# A nanobody against a cupredoxin domain-containing protein

## The starting interface

The starting design was a 123-residue nanobody directed at a cupredoxin domain-containing protein from *Pseudolabrys taiwanensis*.

Target sequence, possibly one domain of the protein: MPLRFYRRVESGVRVMRLRQAILPTIALLGTMLFPAVAPAQQALGIVVQSRQFAPTQLRATADAPFTLKVTNLDANPIEFASAGLRVDRIVSPNTSVTIDVAALPRGRYTFVDVMHGSPQGVLILD

Starting nanobody: QVQLVETGGGLVQAGGSLRLSCAASGSVSSIYRAGWFRQAPGKEREFVATIRWSGDSTYYADSVKGRFTISRDNGKNMVYLQMHSLKPEDTAIYYCAARGELTDGNPYGPYYWGQGTQVTVSS

In silico complex, binder last:
């Protein structure tokens, strides 16, 4: 249905007479249809157990988005938060959340379980 | 700074109901999240329920889910905990708590705490 809106019929016929020069372009379009495989987005994991983060320090590439999987193995909920990462998520007991983190500059970004206040960690972007 | 005052605690028979109230005063516009915690004798303080100050998101501990309801009165700076189907194990001091949004200058954002109100559930 939407393809009929640009009315190729009248222009396409005349462009088809010029398309003999386009046949090499179709071969080039075959090349364009195989762009380089996009690099996988970084995926990081943090586990909370016995009110401790594991690991307490993580590294990732700056200026690129990434995902962060936070797994809570404790019997009580936690609140995983970081002002710098712009994250504030409650993680239920014995479950995980996956958080999409936007691209951020090079730096050190602290995170904490705000409900308990004691487990703290750092994400280093470089 | 935020001050929190709890009311509505008391003695109730098992299966009964209570409604706790928490009045917030001071820098109330800075509150991001409020909630209820409880502490039974000889135990650590434990989470009960939380609500975004906007009032659109709630979360409950598994032990109270379906029995307790947290709510907020828009415009009165009040947070409520409606408790139903109370059990003797719900016996504790209940604390209202609130915190502001985390910032680079305050990345650990401490909770402000009320003085607590006693809830006792007799069997």
């Amino acid at each position: 249905m939407p393809l009929r809106f640009y009315r190729r019929v009248e222009s396409g016929v005349r462009v088809m007479r010029l398309r003999q020069a386009i046949l090499p372009t179709i071969a080039l379009l075959g090349t364009m249809l195989f762009p380089a495989v996009a690099p996988a987005q970084q995926a990081l994991g943090i586990v909370v157990q016995s009110r401790q983060f594991a690991p307490t320090q993580l590294r990732a590439t700056a200026d690129a988005p990434f995902t962060l999987k936070v797994t809570n193995l404790d019997a009580n909920p936690i609140e995983f938060a970081s002002a710098g990462l712009r994250v504030d998520r409650i993680v239920s007991p014995n479950t995980s959340v996956t958080i999409d983190v936007a691209a951020l500059p090079r730096g050190r970004y602290t995170f904490v379980d705000v409900m308990h206040g004691s487990p703290q960690g750092v994400l280093i972007l470089d | 700074q935020v001050q929190l005052v709890e009311t509505g605690g008391g003695l109730v028979q098992a299966g009964g109901s209570l409604r706790l109230s928490c009045a917030a005063s001071g820098s109330v516009s800075s509150i991001y999240r409020a909630g209820w915690f409880r502490q039974a004798p000889g135990k650590e303080r434990e989470f009960v329920a939380t609500i975004r100050w906007s009032g659109d998101s709630t979360y409950y501990a598994d032990s109270v889910k379906g029995r307790f309801t947290i709510s907020r009165d828009n415009g009165k700076n009040m947070v409520y905990l409606q408790m139903h189907s109370l059990k003797p194990e719900d016996t504790a001091i209940y604390y209202c708590a609130a915190r502001g949004e985390l910032t680079d200058g305050n990345p650990y954002g401490p909770y402000y705490w009320g003085q607590g109100t006693q809830v006792t559930v007799s069997s």

All structures and changes in binding described here came from prediction, not experiment. Residues are numbered sequentially along each chain, not by an antibody scheme.

The nanobody lay across several target strands and their adjoining loops. Its CDR1 Arg33 formed a salt bridge with target Glu79, and Tyr32 rested against target Asp88. In CDR2, Tyr59 covered the target's Pro77, Ile90 and Ser92. From the framework, Glu44 paired with target Arg51, and Phe47 met target Pro77 and Met115. CDR3 supplied Arg99, which bridged target Glu79 and Asp88, along with Leu102, Tyr108 and Tyr111, which lay over a largely nonpolar patch including target Ala81, Ala83, Val112 and Val114.

Each step mutated the best nanobody so far, called the parent, and was compared with it.

## CDR3 and the surface around target Val114

Step 1 was Y111N, in CDR3. Tyr111 had hydrogen-bonded to target Glu79 and leaned on Val114. The result was a predicted gain, and the variant became the parent. Asn111 made no lasting contact, but the nanobody shifted: Leu102 reached target Val114, while Tyr108 met target Gly117 and hydrogen-bonded to the Ser118 backbone. Removing the ring may have let these neighbours settle more favourably.

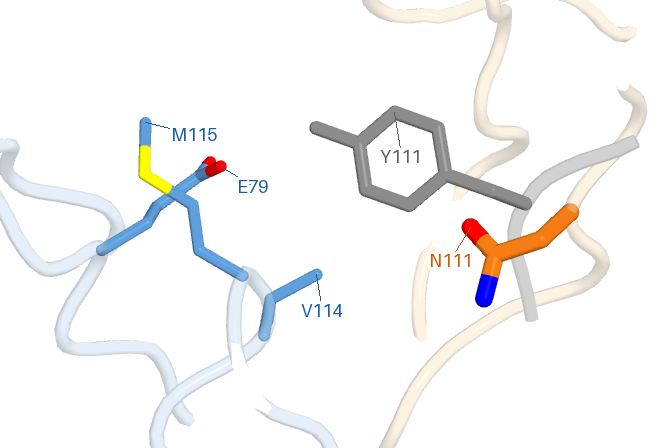
Y111N beside target Glu79, Val114 and Met115, with the old side chain in gray, the new one in orange and target residues in blue. The close-ups each come from a single predicted structure, whose polar contacts are dashed; the text goes by what most predictions agree on, which may be fewer bonds.

Step 2 combined Y32F+R33T+T103K+Y108W. In the parent, Tyr32 touched target Asp88, Arg33 formed salt bridges with Glu79 and Asp88, and Thr103 grazed Ala83. Tyr108 lay along the target's Val112, Val114, Gly117 and Gln120, with hydrogen bonds to the nearby backbone. This variant came out far behind in the prediction, and no reliable binding arrangement emerged. Losing the arginine's charge or crowding the tyrosine's site could have contributed, but the mutations could not be judged separately.

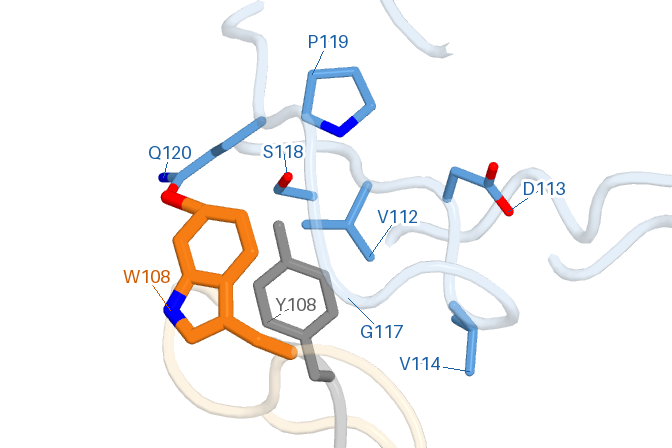
Y108W with the target segments Val112 to Val114 and Gly117 to Gln120.

Step 3 introduced E101R+D104P+G105D+N111W, all in CDR3. Of the old residues, only Asp104 reached the target, brushing Ala83 and Gly84. The set was expected to enhance affinity and was carried forward. In a shifted pose, Pro104 rested on target Ala83 and Trp111 hydrogen-bonded to the Val114 backbone, while Arg101 and Asp105 found no regular partner. Tryptophan's ring NH can donate such a bond and proline can stiffen a loop, but the credit belonged to the group.

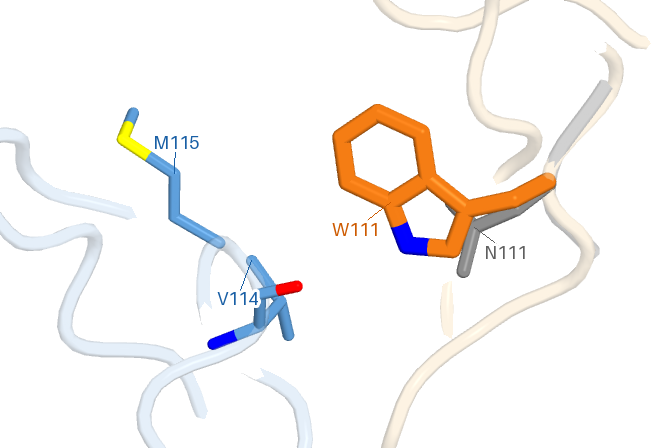
N111W next to target Val114 and Met115.

Step 4 tried R99I+L102F+P107K+Y108G, again in CDR3. Arg99 had paired with target Glu79 and Asp88, and Leu102 had covered Ala81, Ala83 and Val114. Pro107 had met target Thr110, while Tyr108 had contacted Val112, Gly117 and the Ser118 backbone. A large predicted loss followed, and the complex could not be modelled with confidence. Removing both a well-paired charge and a broad ring was plausibly too much, though no single cause was established.

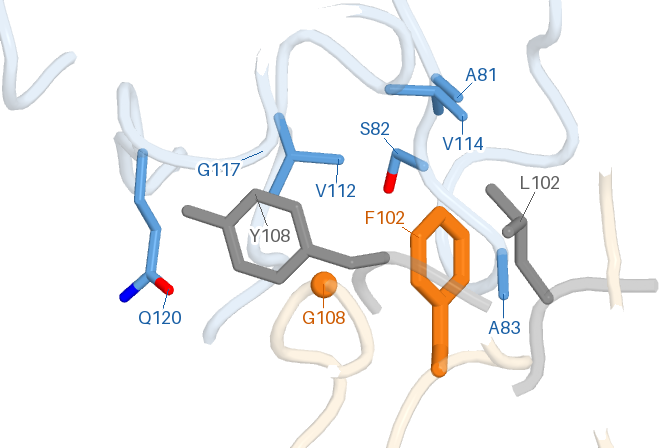
Y108G and L102F near target Ala81, Ser82, Ala83, Val112, Val114, Gly117 and Gln120.

Step 5, P110K, changed a CDR3 proline that had no persistent contact with the target. The variant was expected to be a stronger binder and took over as the parent. Lys110 also stayed clear of the target. Nearby, Tyr108 replaced Pro107 against target Thr110 and gave up its contacts with Gly117 and the Ser118 backbone. Releasing proline's backbone constraint may have let the loop rearrange, although the contacts did not clearly explain the gain.

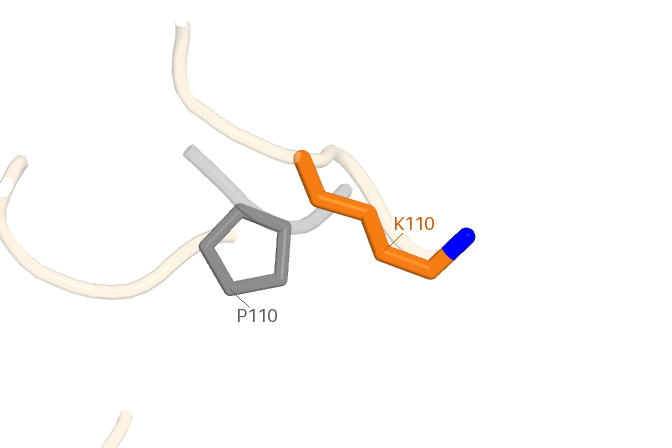
P110K, with no target residue close enough to be drawn.

## CDR1 and CDR3 beside the acidic patch

Step 6 made Y32R in CDR1, where the tyrosine now only skimmed target Asp88. The mutation was expected to reduce affinity sharply. Arg32 formed no stable contact, despite the nearby acid. The framework also lost its Glu44 salt bridge to target Arg51 and its Phe37 contact with target Met115. These distant changes suggested that Tyr32 helped to position the nanobody.

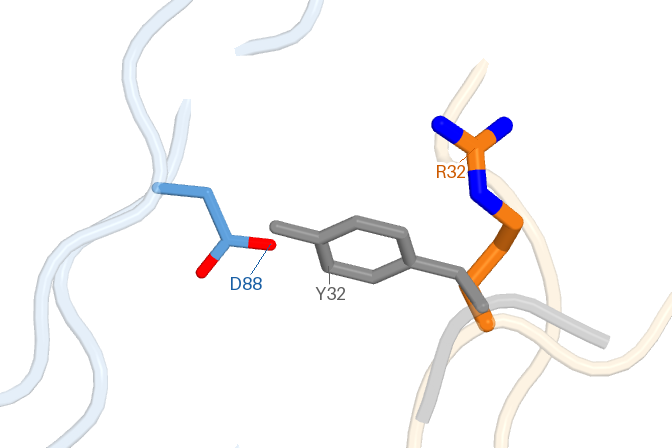
Y32R near target Asp88.

Step 7 brought together R33Y+L102Q+Y108R+W111G. Arg33 had engaged target Glu79, and Leu102 had covered Ala81, Ala83 and Val114. Tyr108 had lain across the target's Thr110, Val112 and Gln120, and Trp111 had bonded to its Val114 backbone. The prediction put this variant far behind the parent and gave no dependable pose. Disturbing a salt bridge, nonpolar packing and a hydrogen bond at once probably left too little to anchor it.

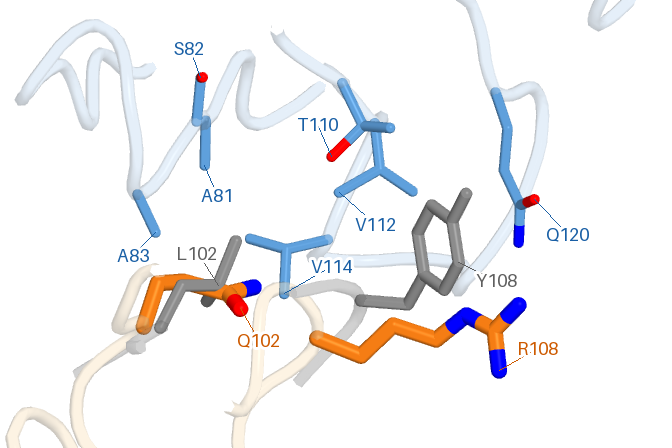
Y108R and L102Q, superimposed on the parent's pose, with target Ala81, Ser82, Ala83, Thr110, Val112, Val114 and Gln120.

Step 8, W111F, exchanged the CDR3 tryptophan that hydrogen-bonded to the backbone of target Val114. It gave a predicted loss. Phe111 still pressed against that valine but had no donor for the bond. Since asparagine had earlier been preferred to tyrosine here, a ring alone seemed to offer little. Tryptophan's value probably lay in the placement of its NH.

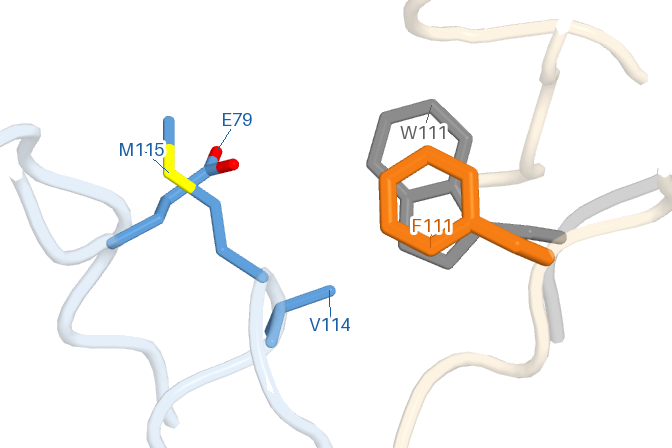
W111F beside target Glu79, Val114 and Met115.

In step 9, P107H replaced a CDR3 proline in marginal contact with target Thr110 and Val112. The variant was expected to be a weaker binder. His107 touched the same residues just as lightly, so the contacts offered no explanation. Proline may have been helping to hold the loop's shape.

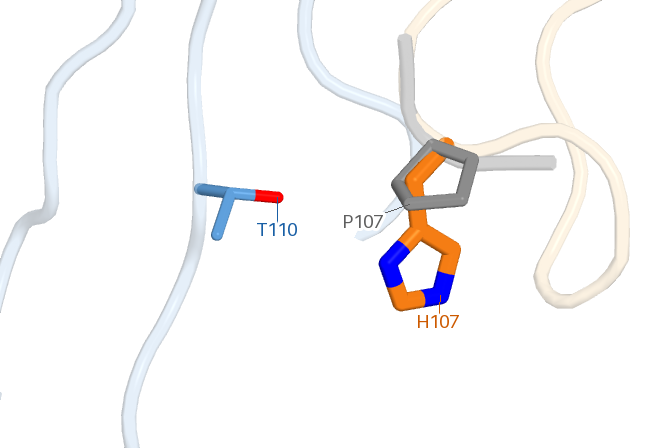
P107H near target Thr110.

## The CDR loops between target Pro77 and Ser92

Step 10 applied Y32F+Y59F+L102N+W111Y. Tyr32 had grazed target Asp88, and Tyr59 had covered Pro77, Ile90 and Ser92, hydrogen-bonding to the serine. Leu102 had spanned target Ala81, Ala83 and Val114, and Trp111 had bonded to the Val114 backbone. The outcome was a large predicted loss. Phe59 kept its packing without the hydrogen bond, and Asn102 retained only target Ala83. Tyr111 traded the backbone bond for one to target Glu79 and leaned on Val114, while Phe32 and Arg33 both engaged target Asp88. The new contacts apparently could not repay those lost, though the blame could not be divided.

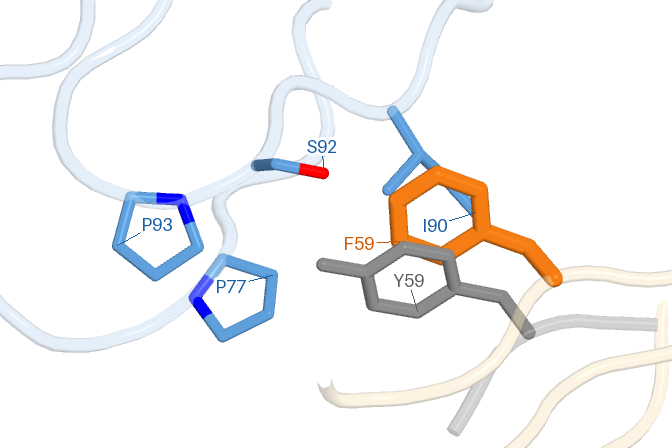
Y59F with target Pro77, Ile90, Ser92 and Pro93.

Step 11 was T103M, at a CDR3 position that brushed target Ala83. This mutation was expected to reduce affinity greatly. Met103 touched the alanine no more closely, while Tyr59 lost both its hydrogen bond and its packing with target Ser92. Arg33 also ceased to lie against target Glu79. The longer, unbranched side chain may have altered CDR3 enough to disturb the other loops.

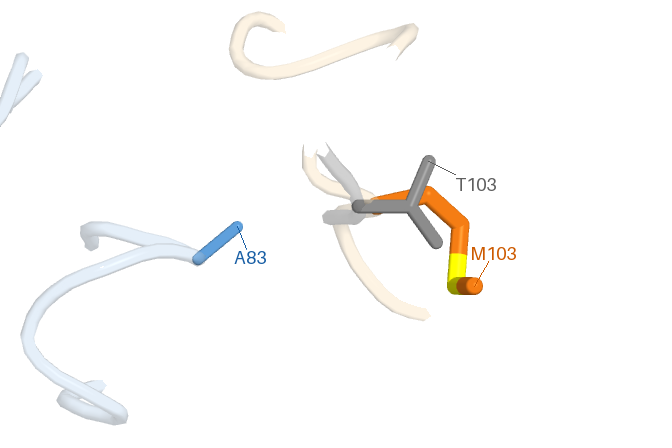
T103M beside target Ala83.

Step 12 tested Y32R+R33Q+Y59W+P104I. Tyr32 and Pro104 had lightly touched target Asp88 and Ala83, respectively. Arg33 had paired with target Glu79, and Tyr59 had held Pro77, Ile90 and Ser92. The combination came out behind in the prediction. In a changed pose, Arg32 had no regular partner, Gln33 skimmed target Ile90, and Trp59 kept Pro77 and Ile90 but not Ser92. Ile104 settled on target Ala83 and Gly84, while Leu102 left both alanines and Phe37 left Met115. The nanobody's Arg52 now formed salt bridges with target Glu79 and Asp88, which may explain why the predicted loss was milder than with Y32R alone.

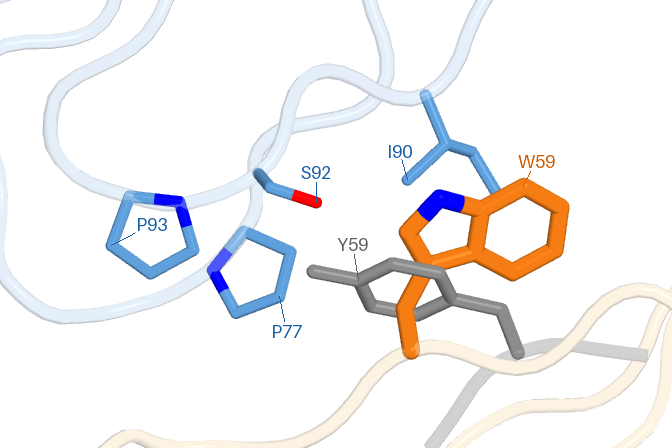
Y59W near target Pro77, Ile90, Ser92 and Pro93.

Step 13, Y32S, put a small polar residue in place of the CDR1 ring at the edge of target Asp88. The variant was expected to be a much weaker binder. Ser32 made no lasting contact, and the nanobody moved, drawing Leu102 off target Ala81 and Ala83 and loosening Arg33 against Glu79. As with arginine at this position, the spread of the changes suggested a supporting role for the tyrosine.

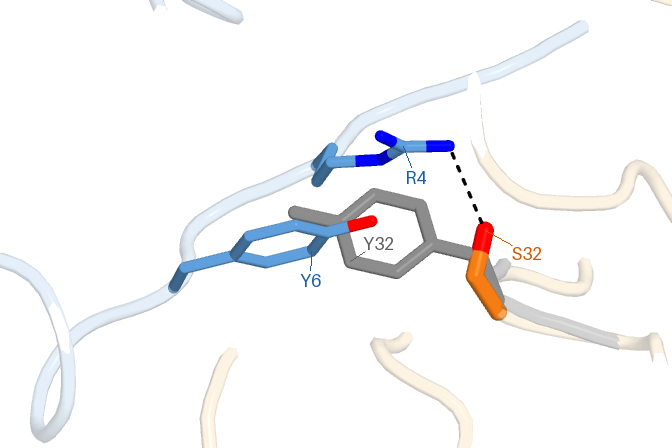
Y32S, with the parent superimposed on the variant's pose and target Arg4 and Tyr6 drawn.

## The nanobody's Leu102 and Tyr59

Step 14 made L102Q on its own, replacing the CDR3 leucine over target Ala81, Ala83 and Val114. A predicted loss resulted. Gln102 kept both alanines and hydrogen-bonded to target Asp88, but no longer reached Val114. Elsewhere, Pro107 and Tyr108 gained contacts with target Val112 and Gly117, while packing against target Glu79, Thr110 and Met115 was lost. An amide is costly to strip of water, and its new bond probably did not make up for leucine's nonpolar fit.

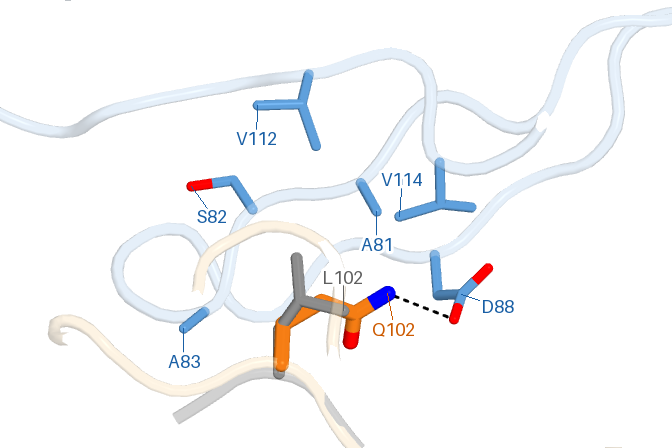
L102Q among target Ala81, Ser82, Ala83, Asp88, Val112 and Val114.

Step 15 was Y59N, at the CDR2 tyrosine that covered target Pro77, Ile90 and Ser92 and hydrogen-bonded to the serine. It came out far behind in the prediction. Asn59 retained only target Ile90. Although able to form hydrogen bonds, asparagine was presumably too short to reach the serine and too small to cover the proline.

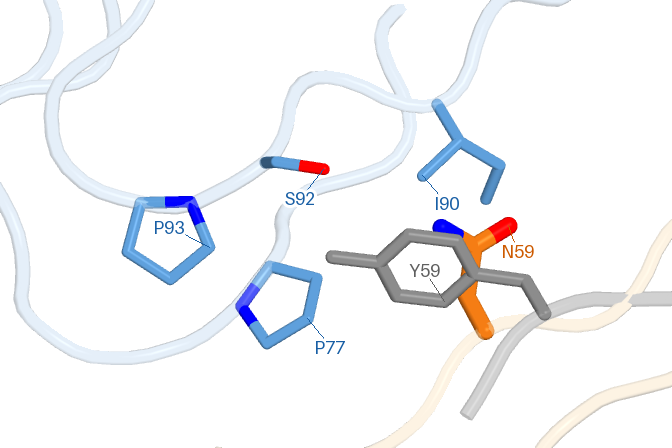
Y59N with target Pro77, Ile90, Ser92 and Pro93.

Step 16, L102G, removed the side chain spanning target Ala81, Ala83 and Val114. The predicted loss was large. Gly102 merely grazed Ala83, and as the nanobody shifted, Arg33, Tyr59 and Tyr108 lost their packing against target Glu79, Pro77 and Thr110, respectively. Set beside glutamine's milder effect, this suggested that filling the space mattered, and that a nonpolar side chain filled it best.

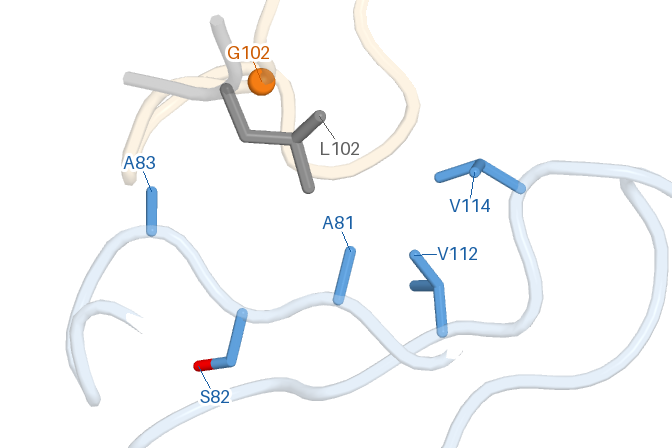
L102G near target Ala81, Ser82, Ala83, Val112 and Val114.

Step 17 made Y59L, again replacing the ring over target Pro77 and Ile90 and its hydrogen bond to Ser92. This variant was expected to be a far weaker binder. Leu59 kept the proline and isoleucine but lost the serine. The backbone of the nanobody's Asp62 gained a hydrogen bond to target Asn76, while Arg33 and Phe37 lost packing against target Glu79 and Met115. Nonpolar bulk alone seemed insufficient without tyrosine's reach and hydroxyl.

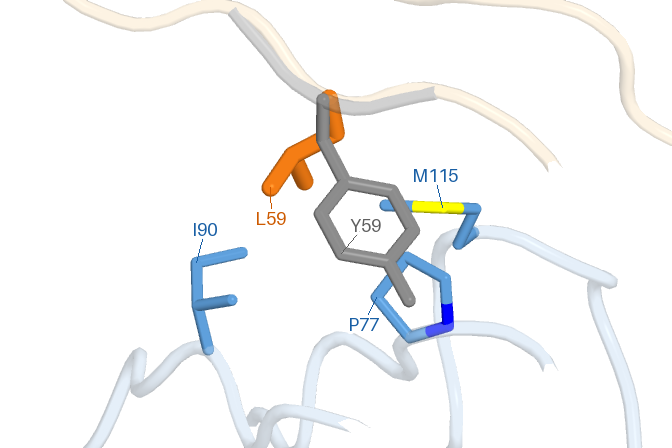
Y59L, with the parent superimposed on the variant's pose and target Pro77, Ile90 and Met115 drawn.

## The whole interface

The best design was the parent made in step 5, which differed from the start by E101R+D104P+G105D+P110K+Y111W, all in CDR3. It came out far ahead of the starting nanobody in the prediction, with a confidently modelled interface.

Final nanobody: QVQLVETGGGLVQAGGSLRLSCAASGSVSSIYRAGWFRQAPGKEREFVATIRWSGDSTYYADSVKGRFTISRDNGKNMVYLQMHSLKPEDTAIYYCAARGRLTPDNPYGKWYWGQGTQVTVSS

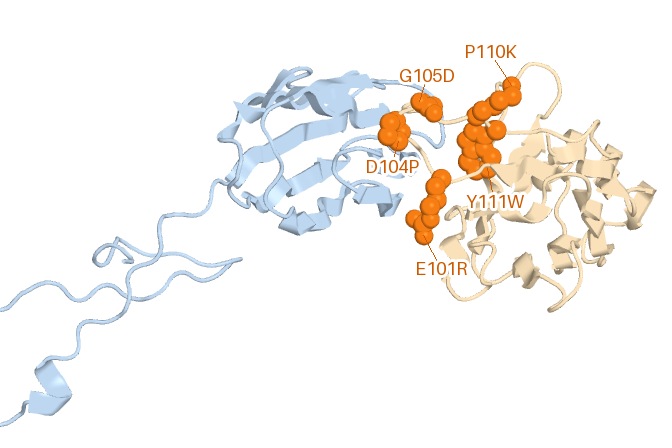
The final complex, with the target in pale blue, the nanobody in pale orange and side chains that differ from the start as orange spheres.

The predictions favored positive charge facing target Glu79 and Asp88, supplied by the nanobody's Arg33 and Arg99, although neither was mutated alone. They favored tyrosine at position 59 to cover target Pro77 and Ile90 while bonding to Ser92, and leucine at 102 over target Ala81, Ala83 and Val114. At 111, tryptophan's bond to the target's Val114 backbone was preferred to phenylalanine's packing. Tyr108 covered target Thr110, Val112 and Gln120, but was only ever replaced within groups of mutations. The framework completed the interface, with Phe37 and Phe47 against target Met115 and Glu44 paired with target Arg51.

The predictions disfavored shortening the side chain at 59 and making 102 polar or tiny. They also favored keeping the nanobody's Tyr32, Thr103 and Pro107, despite their faint contacts, and lysine over proline at 110, which did not touch the target. The preferred binder kept its main charged and nonpolar contacts intact, along with the residues that appeared to hold them in place.